The target is an HTH LytTR-type domain-containing protein from Leyella stercorea.

Target sequence: MNITLYNRDELFVVHLEFVAYFKAEDHFSRVFYINGTDVLLPFGLADICEYVYKCDDTSVAFMRVGRSLFLNLHNVSHVNLLKEKLTFVDYYGKSVSLTVSKRLLRNVVAHLKGEDAECE

Starting antibody Fv, numbered sequentially along each chain: VH: EVQLVQSGAEVKKPGASVKVSCKASGYSFTERSMHWVRQAPGQGLEWIGYIFIAFRDTTYRRKFQGRVTMTADTSTSTVYMELSSLRSEDTAVYYCARGAFDGGEFDYWGQGTLVTVSS VL: DVQVTQSPSSLSASVGDRVTITCRSSQSIYSTTYYYSLSWYLHKPGKAPQLLIYEEDTRASGVPDRFSGSGSGTDFTLTISSLQPEDFATYYCQQKQLFQWTFGQGTKVEIK

This is the structural model for those sequences.
């Protein structure tokens, strides 16, 4: 599923299923894709998060982690509590990693354990 | 410098509509949501709803659903709130407030617009 | 809907007093999936509200250090360590939940 954001000068199409995570920076958000690319989004993370939750797309599973991170848990491949790392997988086996504090990672682990659904 | 400048006071009769404007300056207009909050005489602050300007997406508190419409004009950096089917209990000062970049707080507020609904 | 209740509804105090205001919410700010938060505002008649505290305990820019916030879960407190003449106002807490921003009913701080 895609979301579309625009201002006077630019239009952005964000392909949610390929997103690893969004990150808030000083005056903009940045979206990081599982293929290793990133895009600056001149919009607030709060508004992006609320809008994504309204879309209710079951092909993605976004989780707010602290104030600055918005993670697509469907693309997570590895949580390393000791090294404080969260790894997202791309189609070709390349990985994108993010450092997250151990306390916040425990929330991610708890959420992922609760999403252990029956596999077919 | 961030500024939110609202339109002037309005006097309306019951059943009419009112449209209040909020002109933003000092930041990128589409960067943030705009919220509307009101205060009736002798009452506390009451959240009405917001607009996510970058997509024209709106969310309204349930009690206002069907009576309120929020819009934005990016060419003038102005948000509008229209409240219809006015009643005397809609008499209040109406504020626009800028949403936080990544949180839930309102960091800048307009000066307020008094809307009086009377016969 | 989330209900947010402040206590007391009003109080009288003198300059220099320590003032505490409490805020209780029907819903916890803790969520494993979403971002919820609590903020405090000051409001004087004829003026716009002013942000004092966000994220439960963080002072907004330019807010004097006599203001502090605390609390977690459903229970929160705003403290003014030494009340100043400009602090006589009505104070509101506000909880952000998913698609909901709810203000407490307010606490009026009056000069004794």
């Amino acid at each position: 599923m895609n979301i579309t954001l625009y201002n006077r000068d630019e239009l952005f199409v964000v392909h949610l299923e390929f997103v690893a995570y969004f990150k808030a920076e000083d005056h903009f958000s940045r979206v990081f894709y599982i293929n290793g690319t990133d895009v600056l989004l001149p919009f607030g993370l709060a508004d992006i998060c609320e809008y994504v939750y309204k879309c209710d797309d079951t092909s993605v599973a976004f989780m707010r982690v602290g104030r600055s991170l918005f993670l697509n848990l469907h693309n997570v491949s590895h949580v390393n509590l000791l090294k404080e790392k969260l790894t997202f997988v791309d189609y070709y086996g390349k990985s994108v990693s993010l450092t997250v504090s151990k306390r916040l990672l425990r929330n991610v682990v708890a959420h992922l354990k609760g999403e252990d659904a029956e596999c077919e | 410098e961030v500024q939110l400048v609202q339109s002037g006071a309005e006097v309306k009769k019951p059943g009419a509509s009112v449209k209040v404007s909020c002109k933003a300056s000092g930041y990128s207009f589409t960067e943030r949501s705009m919220h509307w909050v009101r205060q009736a005489p002798g009452q506390g602050l009451e959240w009405i709803g917001y607009i996510f300007i970058a997509f024209r997406d709106t969310t309204y508190r349930r009690k206002f659903q069907g009576r309120v419409t929020m819009t934005a004009d990016t060419s003038t950096s102005t948000v509008y709130m229209e409240l219809s089917s006015l009643r005397s209990e809609d008499t209040a000062v109406y504020y626009c407030a800028r949403g936080a970049f990544d949180g839930g707080e309102f960091d800048y507020w307009g000066q307020g617009t008094l809307v009086t609904v009377s016969s | 809907d989330v209900q947010v209740t402040q206590s007391p509804s009003s109080l009288s105090a003198s300059v220099g007093d320590r003032v505490t205001i409490t805020c209780r919410s029907s819903q916890s700010i803790y969520s494993t999936t979403y971002y919820y938060s609590l903020s405090w505002y000051l409001h004087k008649p004829g003026k716009a509200p002013q942000l004092l505290i966000y994220e439960e305990d963080t002072r907004a820019s330019g807010v004097p250090d006599r203001f502090s916030g605390s609390g977690s879960g459903t229970d929160f407190t705003l403290t003014i360590s030494s009340l100043q003449p400009e602090d006589f106002a009505t104070y509101y807490c506000q909880q952000k939940q998913l698609f909901q921003w709810t203000f407490g009913q307010g606490t009026k701080v009056e000069i004794k």

All structures and binding outcomes here are computed predictions, not measurements.

## Trial 1: Heavy 57 and 101

Do heavy D57H and F101W damage the interface? Yes, predicted binding suffers badly. In the starting design, heavy Asp57 forms a salt bridge with target Lys54, and heavy Phe101 nestles against target His27, Phe28, Phe43 and Gly44. The variant cannot be placed reliably on the target, so lost charge and added bulk are both only suspects.

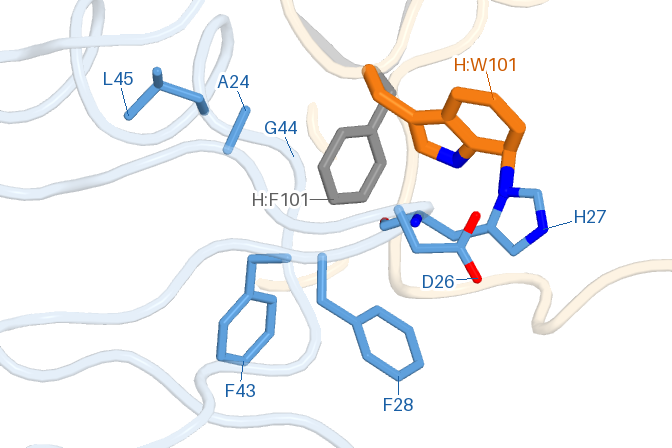
Heavy F101W, with the old side chain gray, the new one orange and target residues, including His27, Phe28 and Phe43, blue. These views use one predicted model apiece and draw its polar contacts as dashes; the description keeps to bonds found in a majority of the models.

## Trial 2: Light 35 and 54

Is a variant with light Y35H and Y54W expected to keep, gain or lose binding? It is likely to lose binding. Both new rings still touch target Arg67, but light His35 lacks the tyrosine's hydrogen bond to it. A backbone bond from heavy Ala54 to target Tyr6 also goes, and either loss may matter.

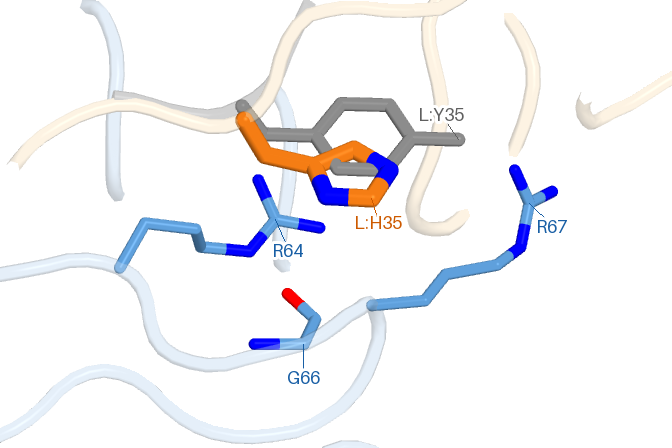
Light Y35H beside target Arg64, Gly66 and Arg67.

## Trial 3: Heavy 101 and light 34

Do heavy F101I and light Y34I leave binding intact? No, they are predicted to impair it severely. They remove two aromatic rings, one by target Phe28 and Phe43, the other against target Tyr53. No dependable model of the complex emerges to show which matters more.

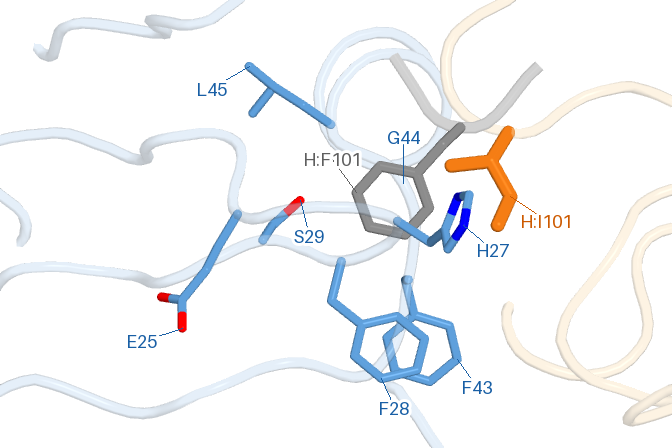
Heavy F101I among target His27, Phe28 and Phe43.

## Trial 4: Light 32 and 96

After light T32S and K96R, does binding go down? Yes, predicted binding falls. Light Ser32 only grazes the target, as threonine does, while light Arg96 keeps the salt bridge to target Glu50 and adds one to Asp47. However, heavy Glu31 and Ser33 lose backbone hydrogen bonds to target Gly44 and Asp47, so the extra bridge may come at their expense.

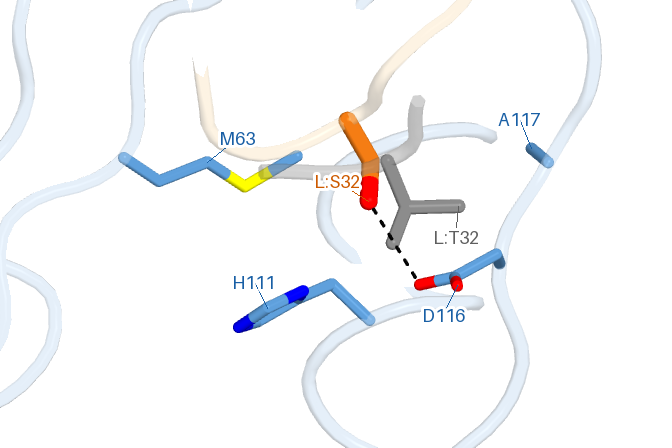
Light T32S near target Met63, His111 and Ala117.

## Trial 5: Heavy 101

Does heavy F101P weaken or strengthen binding? Neither: predicted binding is about level, and the swap is not kept. Proline in this CDR-H3 position gives up packing with target Phe28, Phe43 and Gly44, but retains the His27 contact and the backbone hydrogen bonds to Leu45 and Ala46. The backbone may count for more here than the ring.

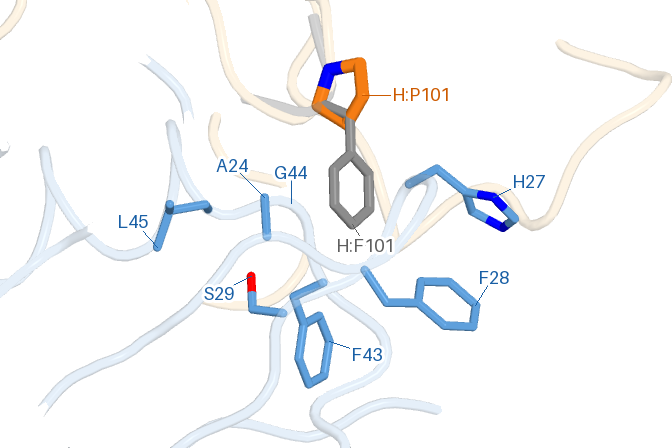
Heavy F101P with target His27, Phe28 and Leu45.

## Trial 6: Light 32 and 99

Do light T32H and F99Y harm the interface? Yes, binding is expected to suffer. Light His32 reaches target Asp116, beyond threonine's faint contacts. Light Tyr99 preserves phenylalanine's packing and adds hydrogen bonds to the backbone of target Glu50 and Lys54. These apparent gains do not explain the decline.

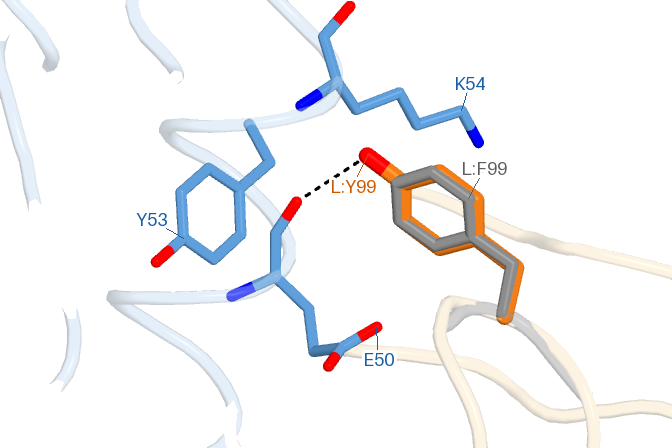
Light F99Y against target Glu50, Tyr53 and Lys54.

## Trial 7: Heavy 31

Should we expect heavy E31S to keep, gain or lose binding? It is predicted to gain, and this variant becomes the working design. Both residues make the same backbone hydrogen bond from CDR-H1 to target Gly44, and heavy Phe55 now also touches target Ile48. Shedding a long, charged side chain may let the nearby loops settle better.

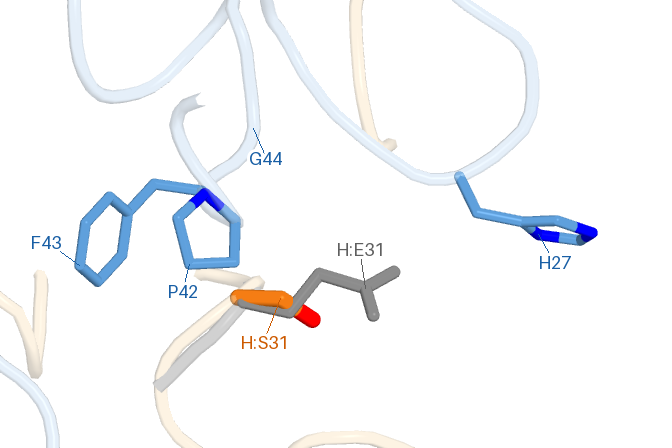
Heavy E31S near target His27, Phe43 and Gly44.

## Trial 8: Heavy 103 and light 101

Is binding intact after heavy G103Y and light W101Y? No, modelled binding is impaired. Where the old residues only brush the target, heavy Tyr103 leans on target Arg67 and light Tyr101 hydrogen-bonds to target Glu50. Meanwhile, light Tyr35 loses its packing with that arginine, and light Phe99 its backbone bond to that glutamate. The newcomers seem to displace existing partners.

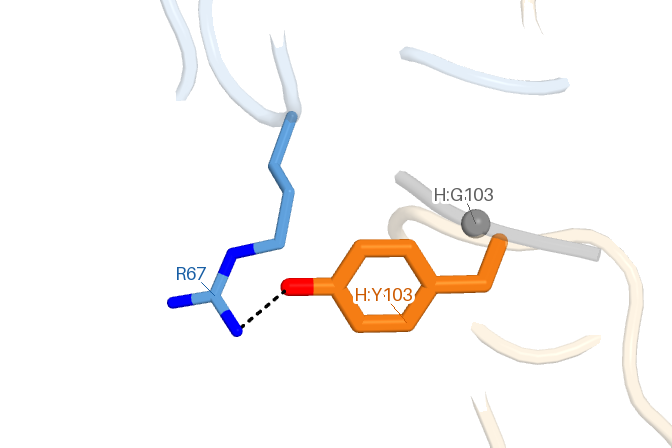
Heavy G103Y beside target Arg67.

## Trial 9: Heavy 103 and light 30

Does binding drop with heavy G103W and light Y30M? Yes, the predicted drop is steep. Neither residue at light 30 makes a lasting target contact. Heavy Trp103, unlike glycine, spreads across target Arg64, Gly66 and Arg67, while light Thr33, Tyr35 and Phe99 each lose an interaction. As with tyrosine, a large ring here may crowd the light chain.

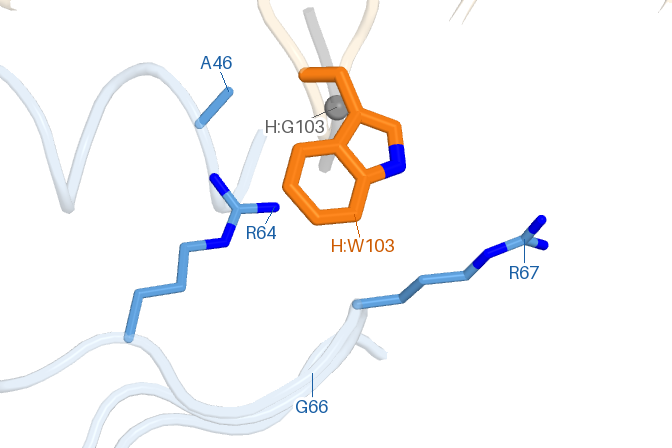
Heavy G103W with target Ala46, Arg64, Gly66 and Arg67.

## Trial 10: Light 99

Does light F99E strengthen or weaken binding? It greatly weakens predicted binding. Light Phe99, in CDR-L3, lies along a target helix at Glu50, Tyr53 and Lys54. The variant yields no trustworthy bound structure, but glutamate plausibly both forfeits that packing and repels target Glu50.

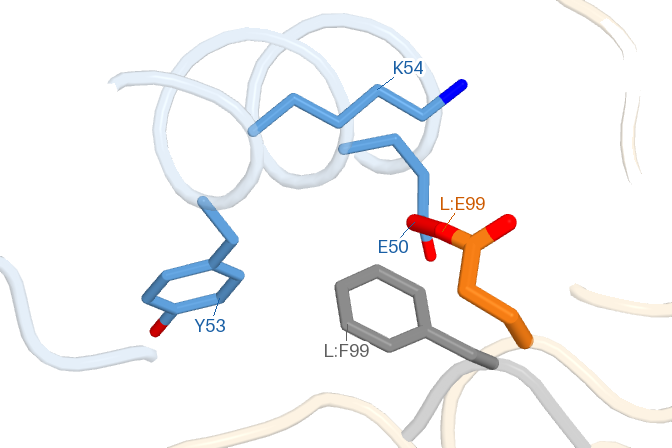
Light F99E by target Glu50, Tyr53 and Lys54.

## Trial 11: Heavy 54

Does heavy A54R damage the interface? Yes, computed binding suffers heavily. Heavy Ala54, in CDR-H2, sits against target Phe43. With arginine there is no reliable placement of the binder, perhaps because a long, charged side chain cannot fit beside that nonpolar ring.

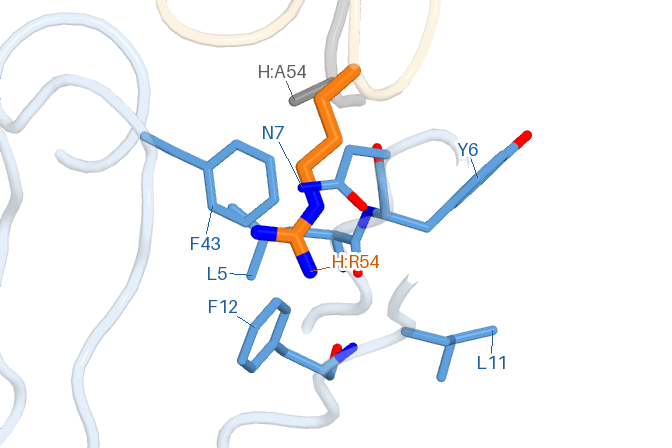
Heavy A54R laid onto the working design's pose, near target Leu5, Tyr6 and Phe43.

## Trial 12: Heavy 101 and light 33

Will a variant with heavy F101Y and light T33Y keep, gain or lose binding? It is predicted to gain, and both swaps join the working design. Heavy Tyr101 keeps its backbone bonds but, like proline, packs only against target His27. Light Tyr33 retains threonine's backbone bonds, adds packing with target Tyr53, Phe62 and Met63, and trades a hydrogen bond to His111 for one to the Phe62 backbone. That broader contact suggests a cause, though neither swap is tested alone.

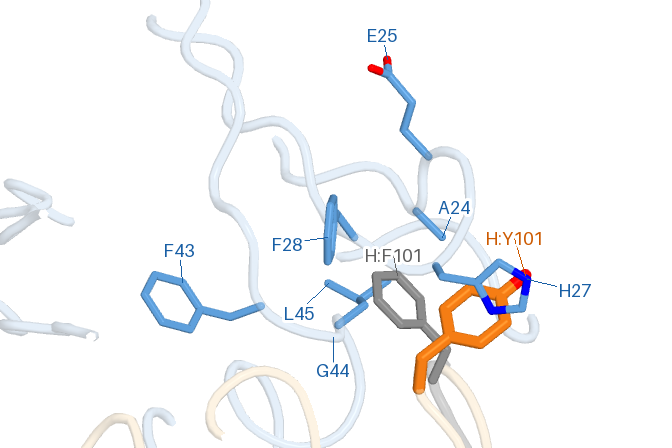
Heavy F101Y among target His27, Phe28 and Leu45.

## Trial 13: Heavy 52 and light 32

Do heavy F52L and light T32R leave binding intact? Yes, and they are predicted to improve it, so both are carried forward. Heavy Leu52 covers target Asp47, Glu50 and Tyr51, as phenylalanine does. Light Arg32 keeps threonine's contact with target Asn107, extends to Ala110 and hydrogen-bonds to the Asp116 backbone.

Light Tyr33 also shifts its side chain contacts from target Tyr53 and Phe62 toward His111, and heavy Tyr50 gains a hydrogen bond to target Glu50. Arginine's reach may help, but the credit belongs to the pair.

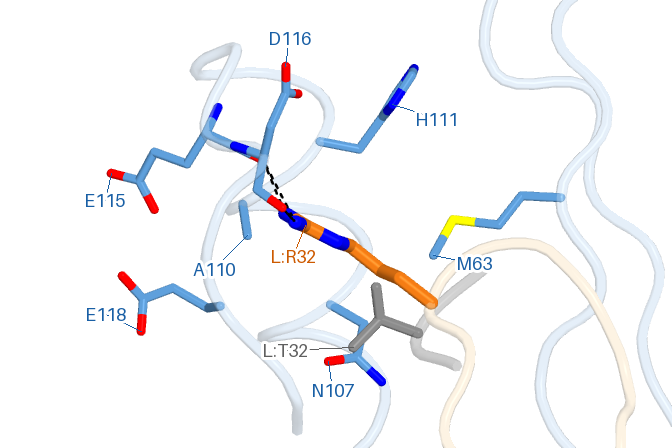
Light T32R with target Asn107, Ala110 and Asp116.

## Trial 14: Heavy 30

After heavy T30K, does binding go down? No, it is predicted to stay about level, and the working design keeps threonine. Lysine exchanges a contact with target Asn7 for a hydrogen bond to the backbone of target Tyr6. Heavy Ala54 and Arg56 lose their own contacts with that tyrosine, so the changes may cancel.

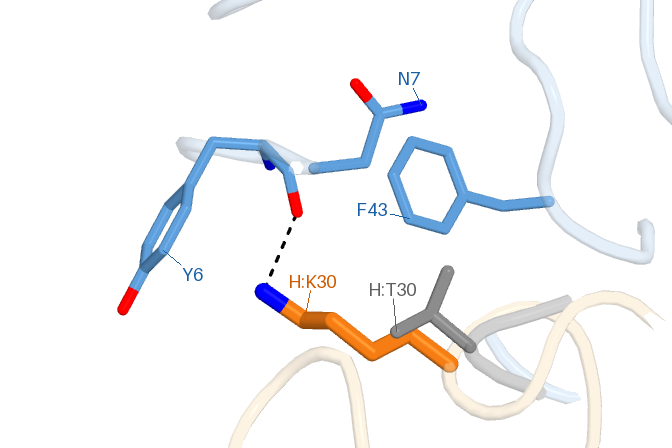
Heavy T30K near target Tyr6, Asn7 and Phe43.

## Trial 15: Light 34 and 35

Do light Y34L and Y35L weaken or strengthen binding? Neither: modelled binding is roughly steady, and the swaps are set aside. Light Leu34 lets go of target Tyr53. Light Leu35 picks that residue up and stays on target Arg64, while giving up Gly66 and Arg67. One leucine may partly cover for the other.

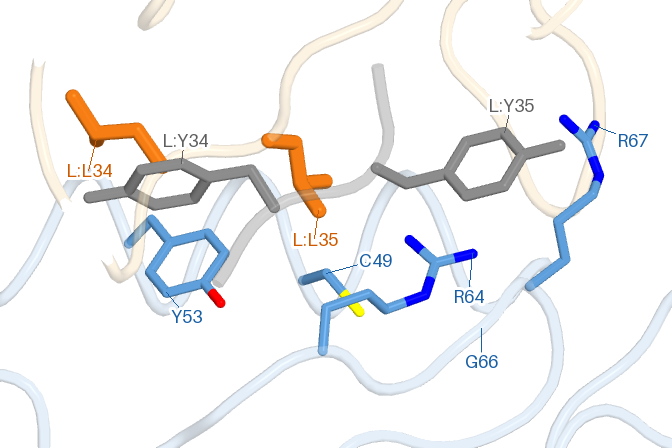
Light Y34L and Y35L with target Tyr53, Arg64 and Arg67.

## Trial 16: Heavy 101 and light 30

Do heavy Y101F and light Y30L hurt the interface? No, binding is expected to hold, and the working design is unchanged. Heavy Phe101 keeps the backbone bonds and the contact with target His27, adding Asp26, while light Leu30 loses tyrosine's contact with target Cys119. Both that contact and the hydroxyl at heavy 101 appear dispensable.

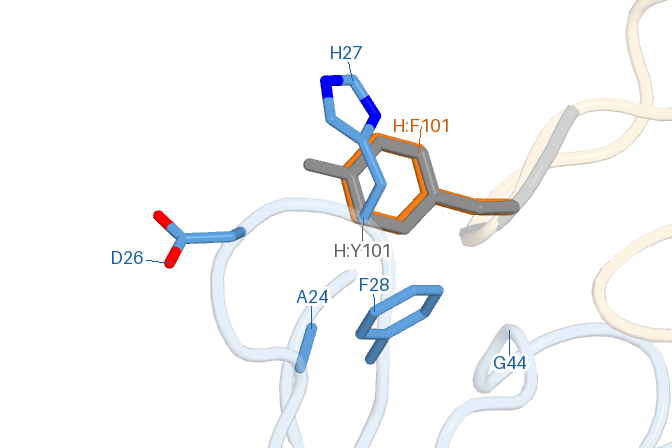
Heavy Y101F beside target Asp26, His27 and Phe28.

## What the predictions favor

The best design carries heavy E31S, F52L and F101Y with light T32R and T33Y, and its predicted binding is far better than the start's.

Its sequence: VH: EVQLVQSGAEVKKPGASVKVSCKASGYSFTSRSMHWVRQAPGQGLEWIGYILIAFRDTTYRRKFQGRVTMTADTSTSTVYMELSSLRSEDTAVYYCARGAYDGGEFDYWGQGTLVTVSS VL: DVQVTQSPSSLSASVGDRVTITCRSSQSIYSRYYYYSLSWYLHKPGKAPQLLIYEEDTRASGVPDRFSGSGSGTDFTLTISSLQPEDFATYYCQQKQLFQWTFGQGTKVEIK

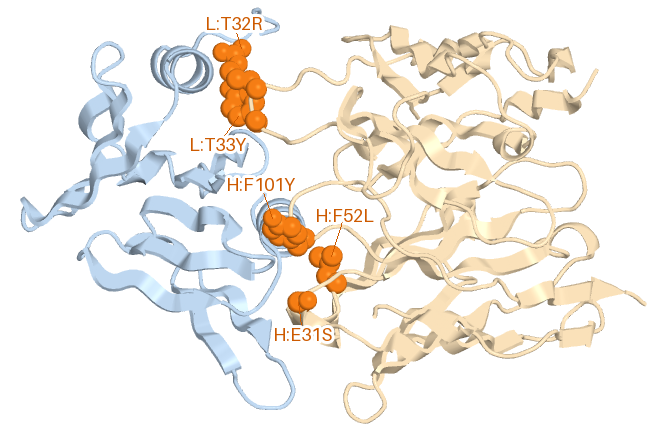
The final complex, with the target pale blue, the binder pale orange and side chains that differ from the start as orange spheres.

The predictions favor a binder that meets the target helix from Leu45 to Lys54 with nonpolar packing and matched charges. Heavy Leu52 and Phe55 and light Phe99 supply packing, while heavy Asp57 pairs with target Lys54 and light Lys96 with target Glu50. Heavy 101 holds the start of this helix through its backbone, with tyrosine, phenylalanine and proline all tolerated. Target Arg67 is met by the acidic heavy Asp102 and Glu105 and light Glu55.

Small residues are favored at heavy 31, 54 and 103: serine, alanine and glycine. Longer ones suit light 32 and 33, where arginine and tyrosine, each introduced alongside another swap, reach the target helix bearing Asn107 and His111.

The clearest things to avoid are glutamate at light 99 and arginine at heavy 54. Large rings at heavy 103, and tryptophan or isoleucine at heavy 101, also look risky, though they appear only in paired swaps. Around target Glu50 and Arg67, the predictions favor preserving existing partners over adding contacts that displace them.